Shaping a minibinder against a thioesterase domain

The starting design is a small helical binder of 74 residues: MTPAERQAEARRLIPIYLPQLERLARRRGPKGIGMARRMAAIMLRHPASDLSPADQAYFRREFERLARRLAREQ

Its target is a thioesterase domain-containing protein: MSSPKFSQAAEQLMQLRGLGPLAEKMGIQILELSAERAVATMPVEGNTQPLGVLHGGAHVVLGESLGSFAANVWAHPDKFAVGIEVNASHSKSVTSGTVTAVCTALNLGKTLATHEIVISDESGRRLSTVRITNFLKEKKS

A model of the two together, with the target as the first chain:
């Protein structure tokens, strides 16, 4: 039996809030979410740099948004995730359509959570690789 | 997954996807409903959503109901 697209914690968090104004304006849409794995899409339109290529920074926002939400799923309910480092290597460009980000956990610890996000175009070509580290902080009681 | 389990999962996914599309529509200003419609189509056909044609049709009807409401607010 395959796992649900959204874990119970992920559903609870999705009901409580969205990704915030920046990611929402960029059109980031979450298709799967759990602590271990997440999938999202983002349109190229509205997110291009001056020459019409999907902005390198847009990959970073997409990767950070998805990885941080996955880390918050891991931390829920006792902790929350604070992004402390993100990096990206952009290897190919795209000018239209949508991109897909696949997020996988590299490490889910008590203090740190690390995720890798691979962003691909509609034909499956890898465009960017993002890694994010989140610090897991206790919620105030 | 059995067919019944797949349908139940699809019905669970649709109310998770629609609020995201509503937020996109509101954030993108006058062109937001159009962008949300394009993204809805992409989400419905995306391999990760794994929706049957019947569930895609149901989601499309629900999205269009949402889109009409948003258009009246503008």
């Amino acid at each position: 039996m395959s796992s649900p697209k959204f874990s119970q914690a992920a559903e609870q968090l999705m009901q409580l809030r969205g990704l915030g104004p920046l990611a929402e304006k960029m059109g980031i849409q979450i298709l799967e979410l759990s602590a271990e794995r997440a999938v999202a899409t983002m349109p190229v339109e509205g997110n291009t740099q001056p020459l019409g290529v999907l902005h390198g920074g847009a990959h970073v926002v997409l990767g950070e948004s998805l990885g941080s939400f996955a880390a918050n799923v891991w931390a829920h309910p006792d902790k929350f995730a604070v992004g402390i480092e993100v990096n990206a290597s952009h290897s190919k460009s795209v000018t239209s359509g949508t991109v897909t980000a696949v997020c996988t956990a590299l490490n889910l610890g008590k203090t740190l959570a690390t995720h890798e996000i691979v962003i691909s175009d509609e034909s499956g070509r890898r465009l960017s690789t993002v890694r994010i580290t989140n610090f897991l902080k206790e919620k105030k009681s | 997954m059995t067919p019944a389990e797949r349908q139940a999962e699809a019905r669970r996914l649709i109310p998770i996807y629609l609020p995201q599309l509503e937020r996109l529509a509101r954030r993108r200003g006058p062109k937001g409903i159009g962008m949300a419609r394009r993204m809805a189509a992409i989400m419905l056909r995306h391999p990760a959503s794994d929706l049957s044609p019947a569930d895609q049709a149901y989601f499309r009807r629900e999205f269009e109901r949402l889109a009409r409401r948003l258009a009246r607010e503008q």

The binder's first helix runs from the target's F6 across M14 and the Q29–L31 strand to E24 and K25. Its second helix covers the target's L31, P43 and nearby strands. All structures and binding effects here come from computation, not from experiment.

1. How do Y17F and L21N affect affinity? The binder's Y17 rests on target F6 and L31 and hydrogen-bonds to the L31 backbone, while its L21 backbone bonds to target Q29. Predicted affinity falls sharply. N21 still bonds to Q29, but F17 keeps only the packing. The missing hydroxyl is a plausible cause, though N21 may share the blame.

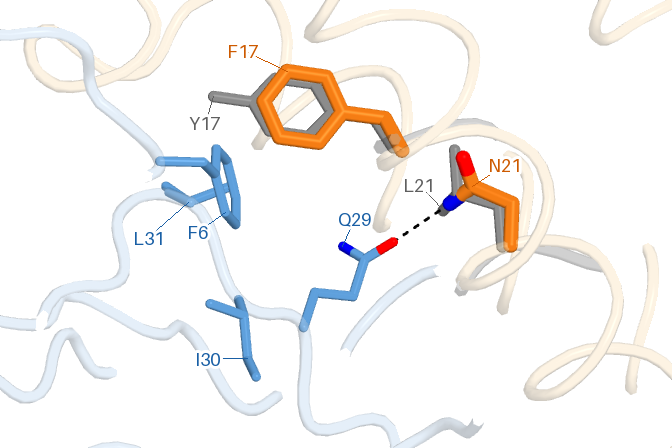
Y17F and L21N near target F6, Q29 and L31, with old side chains gray, new ones orange and target residues blue. Here and below, any dashes link polar atoms that lie close in one sampled model; the discussion ignores those that don't recur across predictions.

2. Should S49P, at a serine that only grazes target K5, go into affinity maturation? It is optional, since predicted binding is about the same. P49 has no lasting contact, suggesting that little depends on this side chain. The starting design remains the current lead.

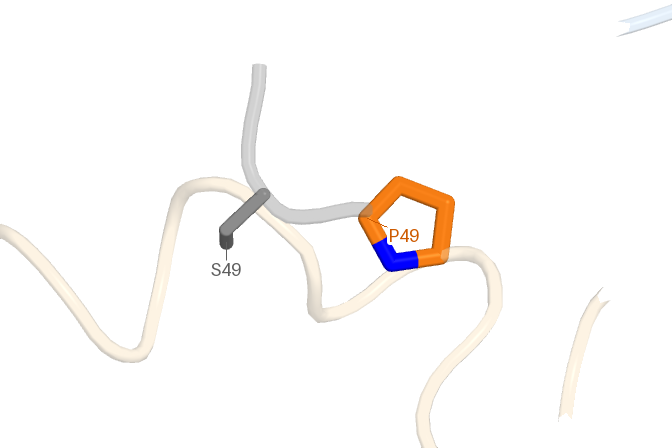
S49P, with the old binder laid onto the new pose and no target residue close enough to draw.

3. Would L24F, at a leucine lying against target G27, loosen the binder's grip? No, the grip is predicted to tighten. F24 covers both G27 and K25 of the target. Glycine leaves the backbone exposed, which probably suits a broad, flat ring. This variant becomes the current lead.

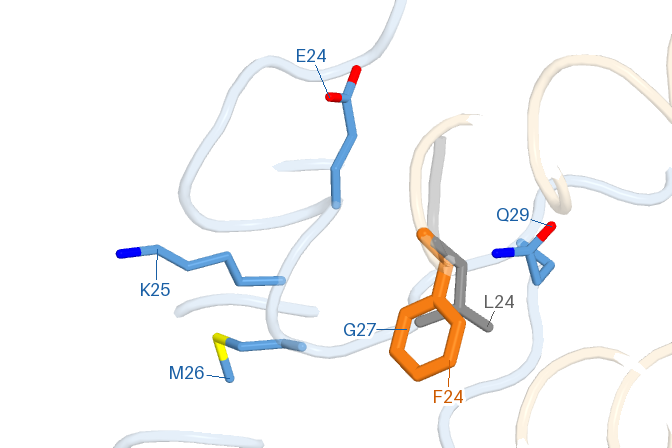
L24F beside target K25, G27 and Q29.

4. What do R23E and A48V do to affinity? R23 forms a salt bridge with target E24, and A48 nestles against target L31, E32 and V39, its backbone bonded to K5. Predicted affinity drops steeply, and no reliable pose emerges. E23 could repel the target's E24, or branched valine could crowd alanine's niche.

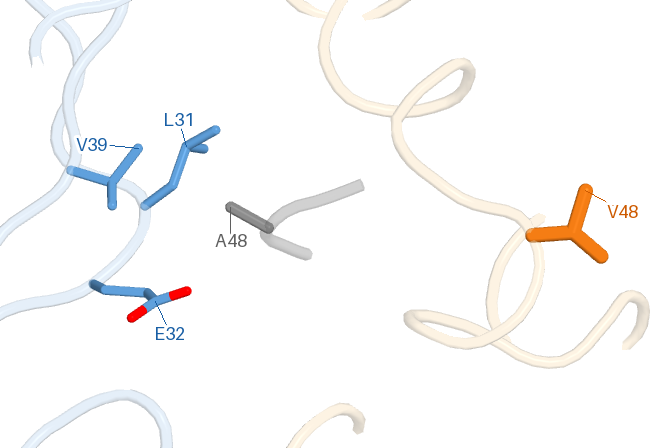
A48V laid onto the earlier pose, near target L31, E32 and V39.

5. Does I16W belong in affinity maturation, given that I16 sits among target F6, E11 and M14? No, it is predicted to undermine binding badly. W16 reaches target M14, L19 and I30 instead, while the binder's Y17 loses its F6 contact and its bond to L31. Tryptophan seems too large to fit without displacing its neighbours.

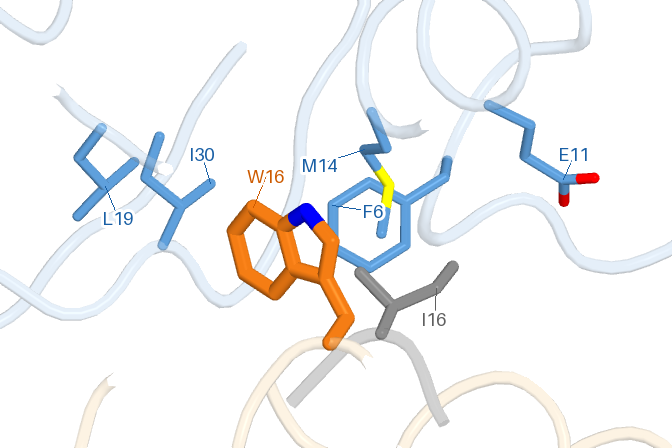
I16W among target F6, M14, L19 and I30.

6. Would Q20D with R27I cost the binder its hold? Q20 touches target M14, Q29 and I30 and bonds to the I30 backbone; R27 lies along target P21 and K25 and pairs with E24. Yes, the predicted hold is far weaker, with no trustworthy pose. Aspartate may be too short for glutamine's bond, and isoleucine cannot form a salt bridge. Either loss could matter.

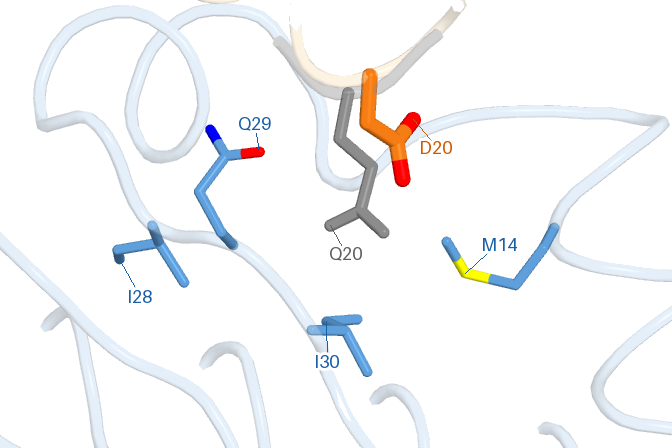
Q20D laid onto the earlier pose, near target M14, Q29 and I30.

7. How does affinity respond to E9P and F24M, where E9 bonds to the target's K5 backbone and F24 covers its K25 and G27? Computed affinity decreases. P9 makes no stable contact, and M24 keeps only G27. That fits the value of a ring at 24, but proline may also disturb the first helix.

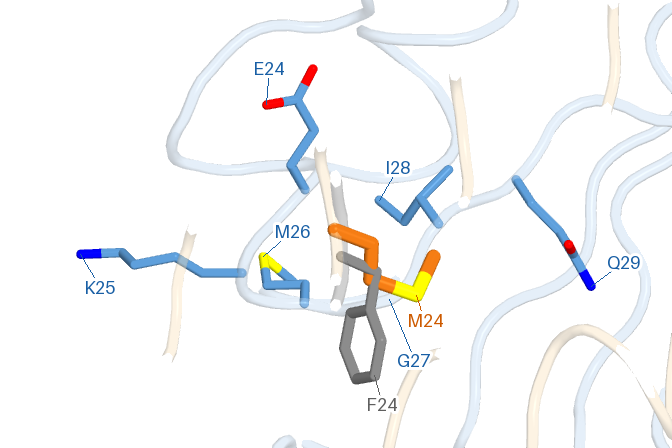
F24M beside target K25 and G27.

8. Should P15R and M39Q be taken forward? P15 has no regular contact with the target, and M39 leans on its G27 and Q29. Yes, together they are predicted to boost binding. R15 also stays clear, while Q39 moves against target P43. The contacts do not explain the gain, although removing a proline might steady the helix. Both replacements join the current lead.

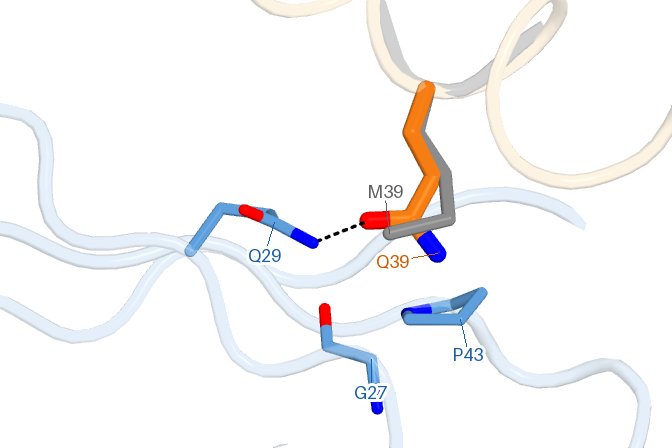
M39Q near target G27, Q29 and P43.

9. Would A48G loosen the grip, given that A48 fits against target L31, E32 and V39 and bonds to K5 through its backbone? Yes, the modelled grip loosens. G48 retains the backbone bond but loses all three packing partners. The methyl group probably fills useful space, and glycine also tends to weaken helices.

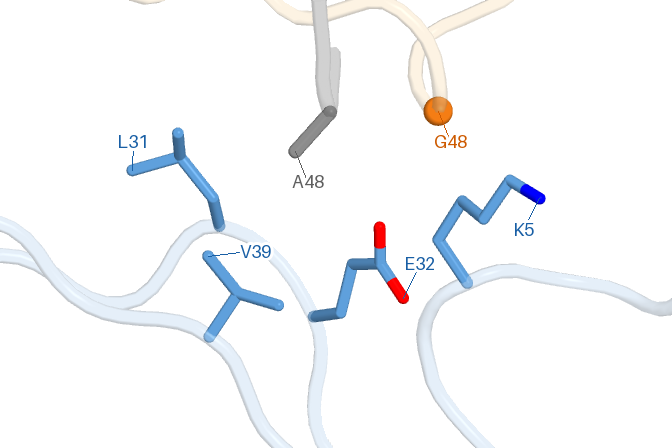
A48G near target K5, L31, E32 and V39.

10. What is the combined effect of A4E, L13M, A48K and S49P? A4 is away from the target, L13 touches its K5 and F6, A48 occupies the niche by L31, and S49 brushes K5. Predicted affinity declines. M13 loses F6, K48 merely skims K5, and E4 and P49 make no lasting contact. S49P was neutral alone, so the lost packing at 13 and 48 is the likelier cause.

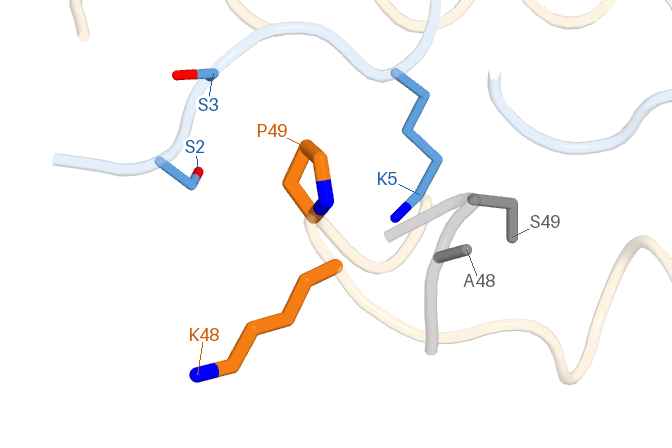
A48K and S49P near target S2, S3 and K5, with the old binder laid onto the new pose.

11. Are E9Q, R12Q, I16L and R28Y worth including in affinity maturation? In the current lead, E9 has no stable contact, R12 grazes target E11, I16 meets target F6, E11 and M14, and R28 bonds to the target's K25 backbone. They are optional, as predicted binding hardly moves. Q9 and Q12 add bonds to the target's N-terminal backbone, L16 keeps F6 and E11, and Y28 keeps K25. The binder's Y17 loses its L31 bond, however, so gains and losses may cancel. The set is left behind.

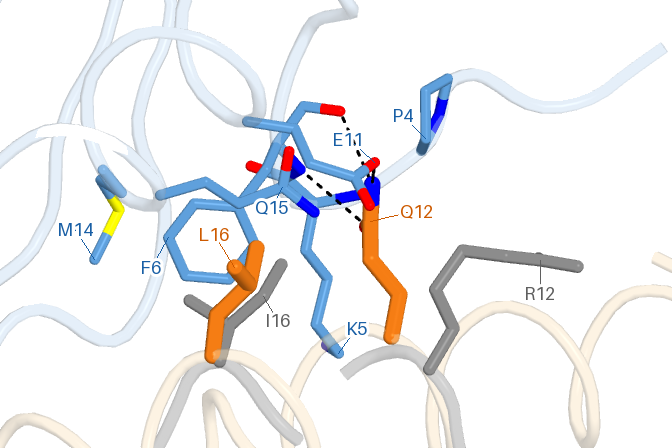
R12Q and I16L near target K5, F6, E11 and M14.

12. Would the binder lose grip with Y17I and R23H? Y17 packs against target F6 and L31 and bonds to the L31 backbone; R23 rests on target E24. Yes, its predicted grip loosens greatly. H23 still touches E24 and hydrogen-bonds to it, whereas I17 only brushes target I30 and L31. Losing tyrosine's ring and hydroxyl looks the more probable cause.

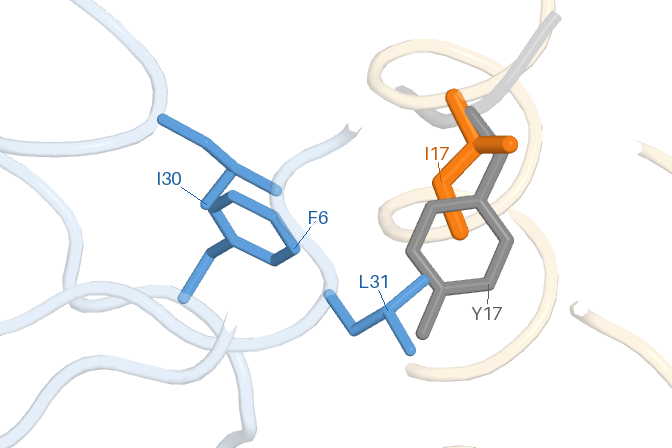
Y17I near target F6, I30 and L31.

13. How do R38I and M43E change affinity, when R38 pairs with target E45 and M43 lies on target Q29 and L31? Computed affinity plunges, and no dependable pose is found. The pair removes a salt bridge and would press a charge against a leucine; either might be responsible.

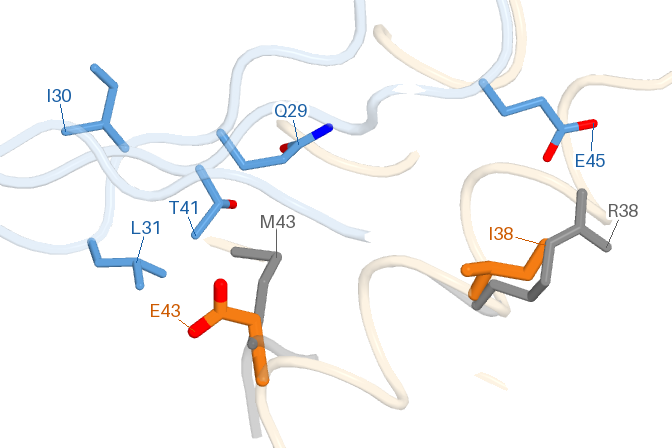
M43E and R38I laid onto the earlier pose, near target Q29, L31 and E45.

14. Should M1Q and I16L enter affinity maturation? The binder's M1 hardly meets the target's own M1, and I16 touches target F6, E11 and M14. They are optional, with predicted binding essentially unchanged. Q1 has no stable contact, and L16 keeps F6 and E11. A similarly sized aliphatic residue appears to serve at 16, and the current lead stands.

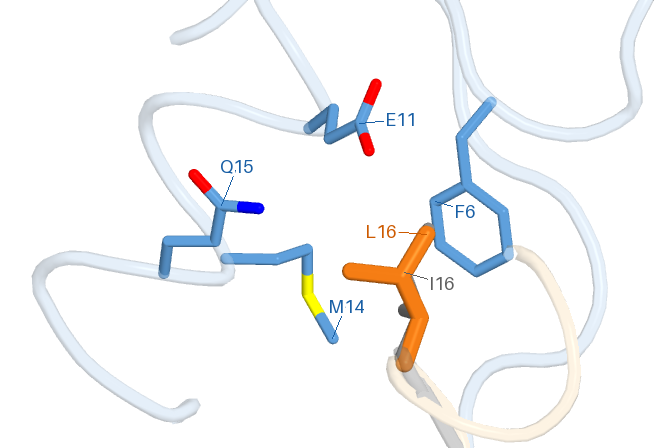
I16L among target F6, E11 and M14.

15. Would I16F and Q39L weaken the hold, with I16 against target F6, E11 and M14 and Q39 against target P43? Yes, the modelled hold is much weaker. F16 keeps the same partners and L39 adds target Q29, so the contacts offer little explanation. Ring bulk at 16 would fit the tryptophan result, but L39 cannot be excluded.

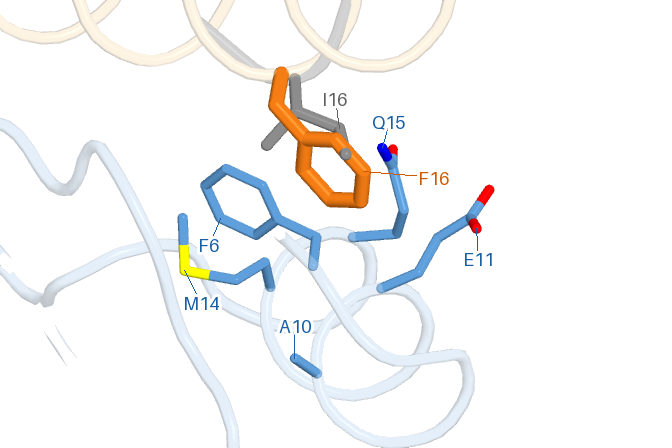
I16F among target F6, E11 and M14.

16. What happens to affinity with E9R, Y17F, A57R and Q74R? Of the old residues, only Y17 steadily engages the target, at F6 and L31. Predicted affinity falls a long way. The arginines find no regular partners, and F17 again packs without bonding to the L31 backbone. This echoes the first trial and points to the hydroxyl, although Y17F is not tested alone.

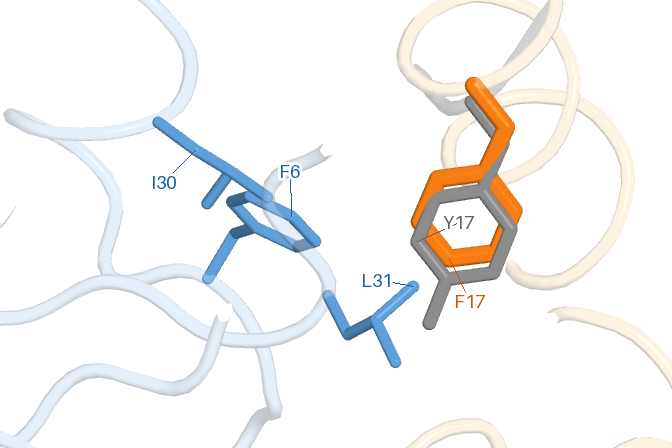
Y17F near target F6, I30 and L31.

17. Should R23V, F24H, A48W and D50S go forward? On the target, R23 touches E24, F24 covers K25 and G27, A48 sits by L31, E32 and V39, and D50 grazes M1 and K5. No, they are predicted to undermine binding severely. V23 keeps E24, H24 trades K25 for Q29, W48 keeps alanine's partners and packs against K5, and S50 loses touch. Crowding at 48 or a more polar ring at 24 may contribute, but the contacts single out neither.

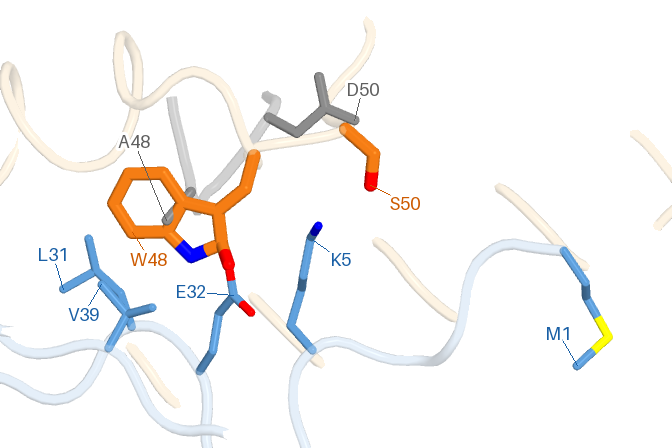
A48W and D50S near target K5, L31, E32 and V39.

18. Would P19A, P47I, S49D and A67I loosen the grip? S49 skims target K5, and the other three have no consistent contact. No, the grip is predicted to tighten. Only I47 gains a partner, target K5, but the pose shifts, bringing the binder's F24 onto target Q29 and P43 and off K25. Replacing two helical prolines may help, though no single change can be credited. All four are kept.

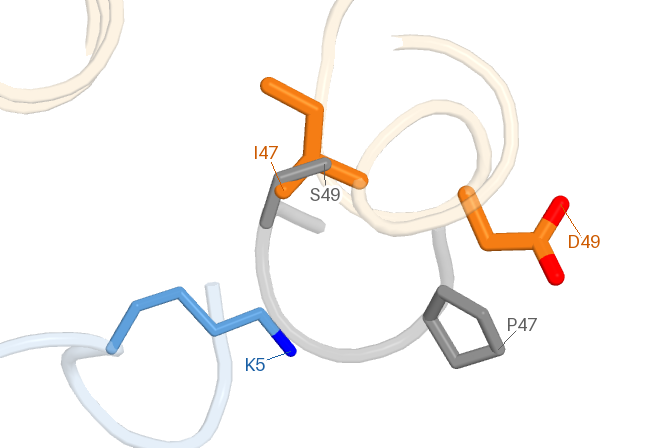
P47I and S49D near target K5, with the old binder laid onto the new pose.

The best design carries P15R, P19A, L24F, M39Q, P47I, S49D and A67I. It has a confidently modelled interface and is predicted to bind far better than the start: MTPAERQAEARRLIRIYLAQLERFARRRGPKGIGMARRQAAIMLRHIADDLSPADQAYFRREFERLIRRLAREQ

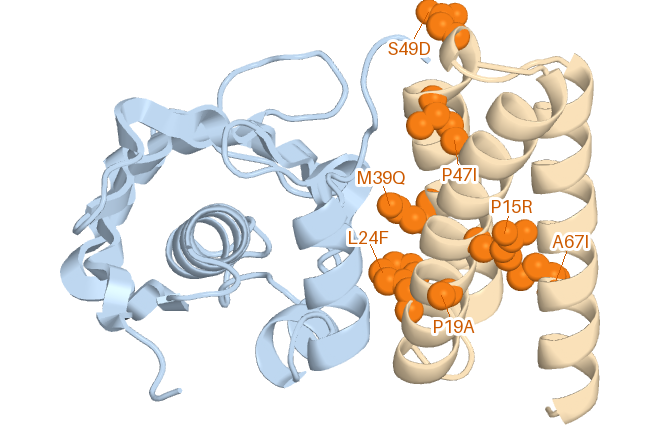
The final complex, with the target pale blue, the binder pale orange and side chains that differ from the start as orange spheres.

The predictions favor a binder anchored on the target's F6 and its Q29–L31 strand. On the first helix, that means leucine at 13, isoleucine or leucine at 16, tyrosine at 17 and glutamine at 20, the last two bonding to the strand's backbone. Phenylalanine at 24 covers target G27, and arginines at 23 and 27 lie beside the acidic target E24.

On the second helix, the favored design has a polar glutamine at 39, methionine at 43 over target L31, and isoleucine at 47 against target K5. Alanine is preferred at 48 in the earlier pose, though it is not among the final contacts. The predictions argue against large rings at 16, glycine or bulk at 48, and giving up the tyrosine at 17. More tentatively, since these come from combined replacements, they disfavor acids at 20, 23 and 43 and prolines within the binding helices, with position 49 a tolerant exception.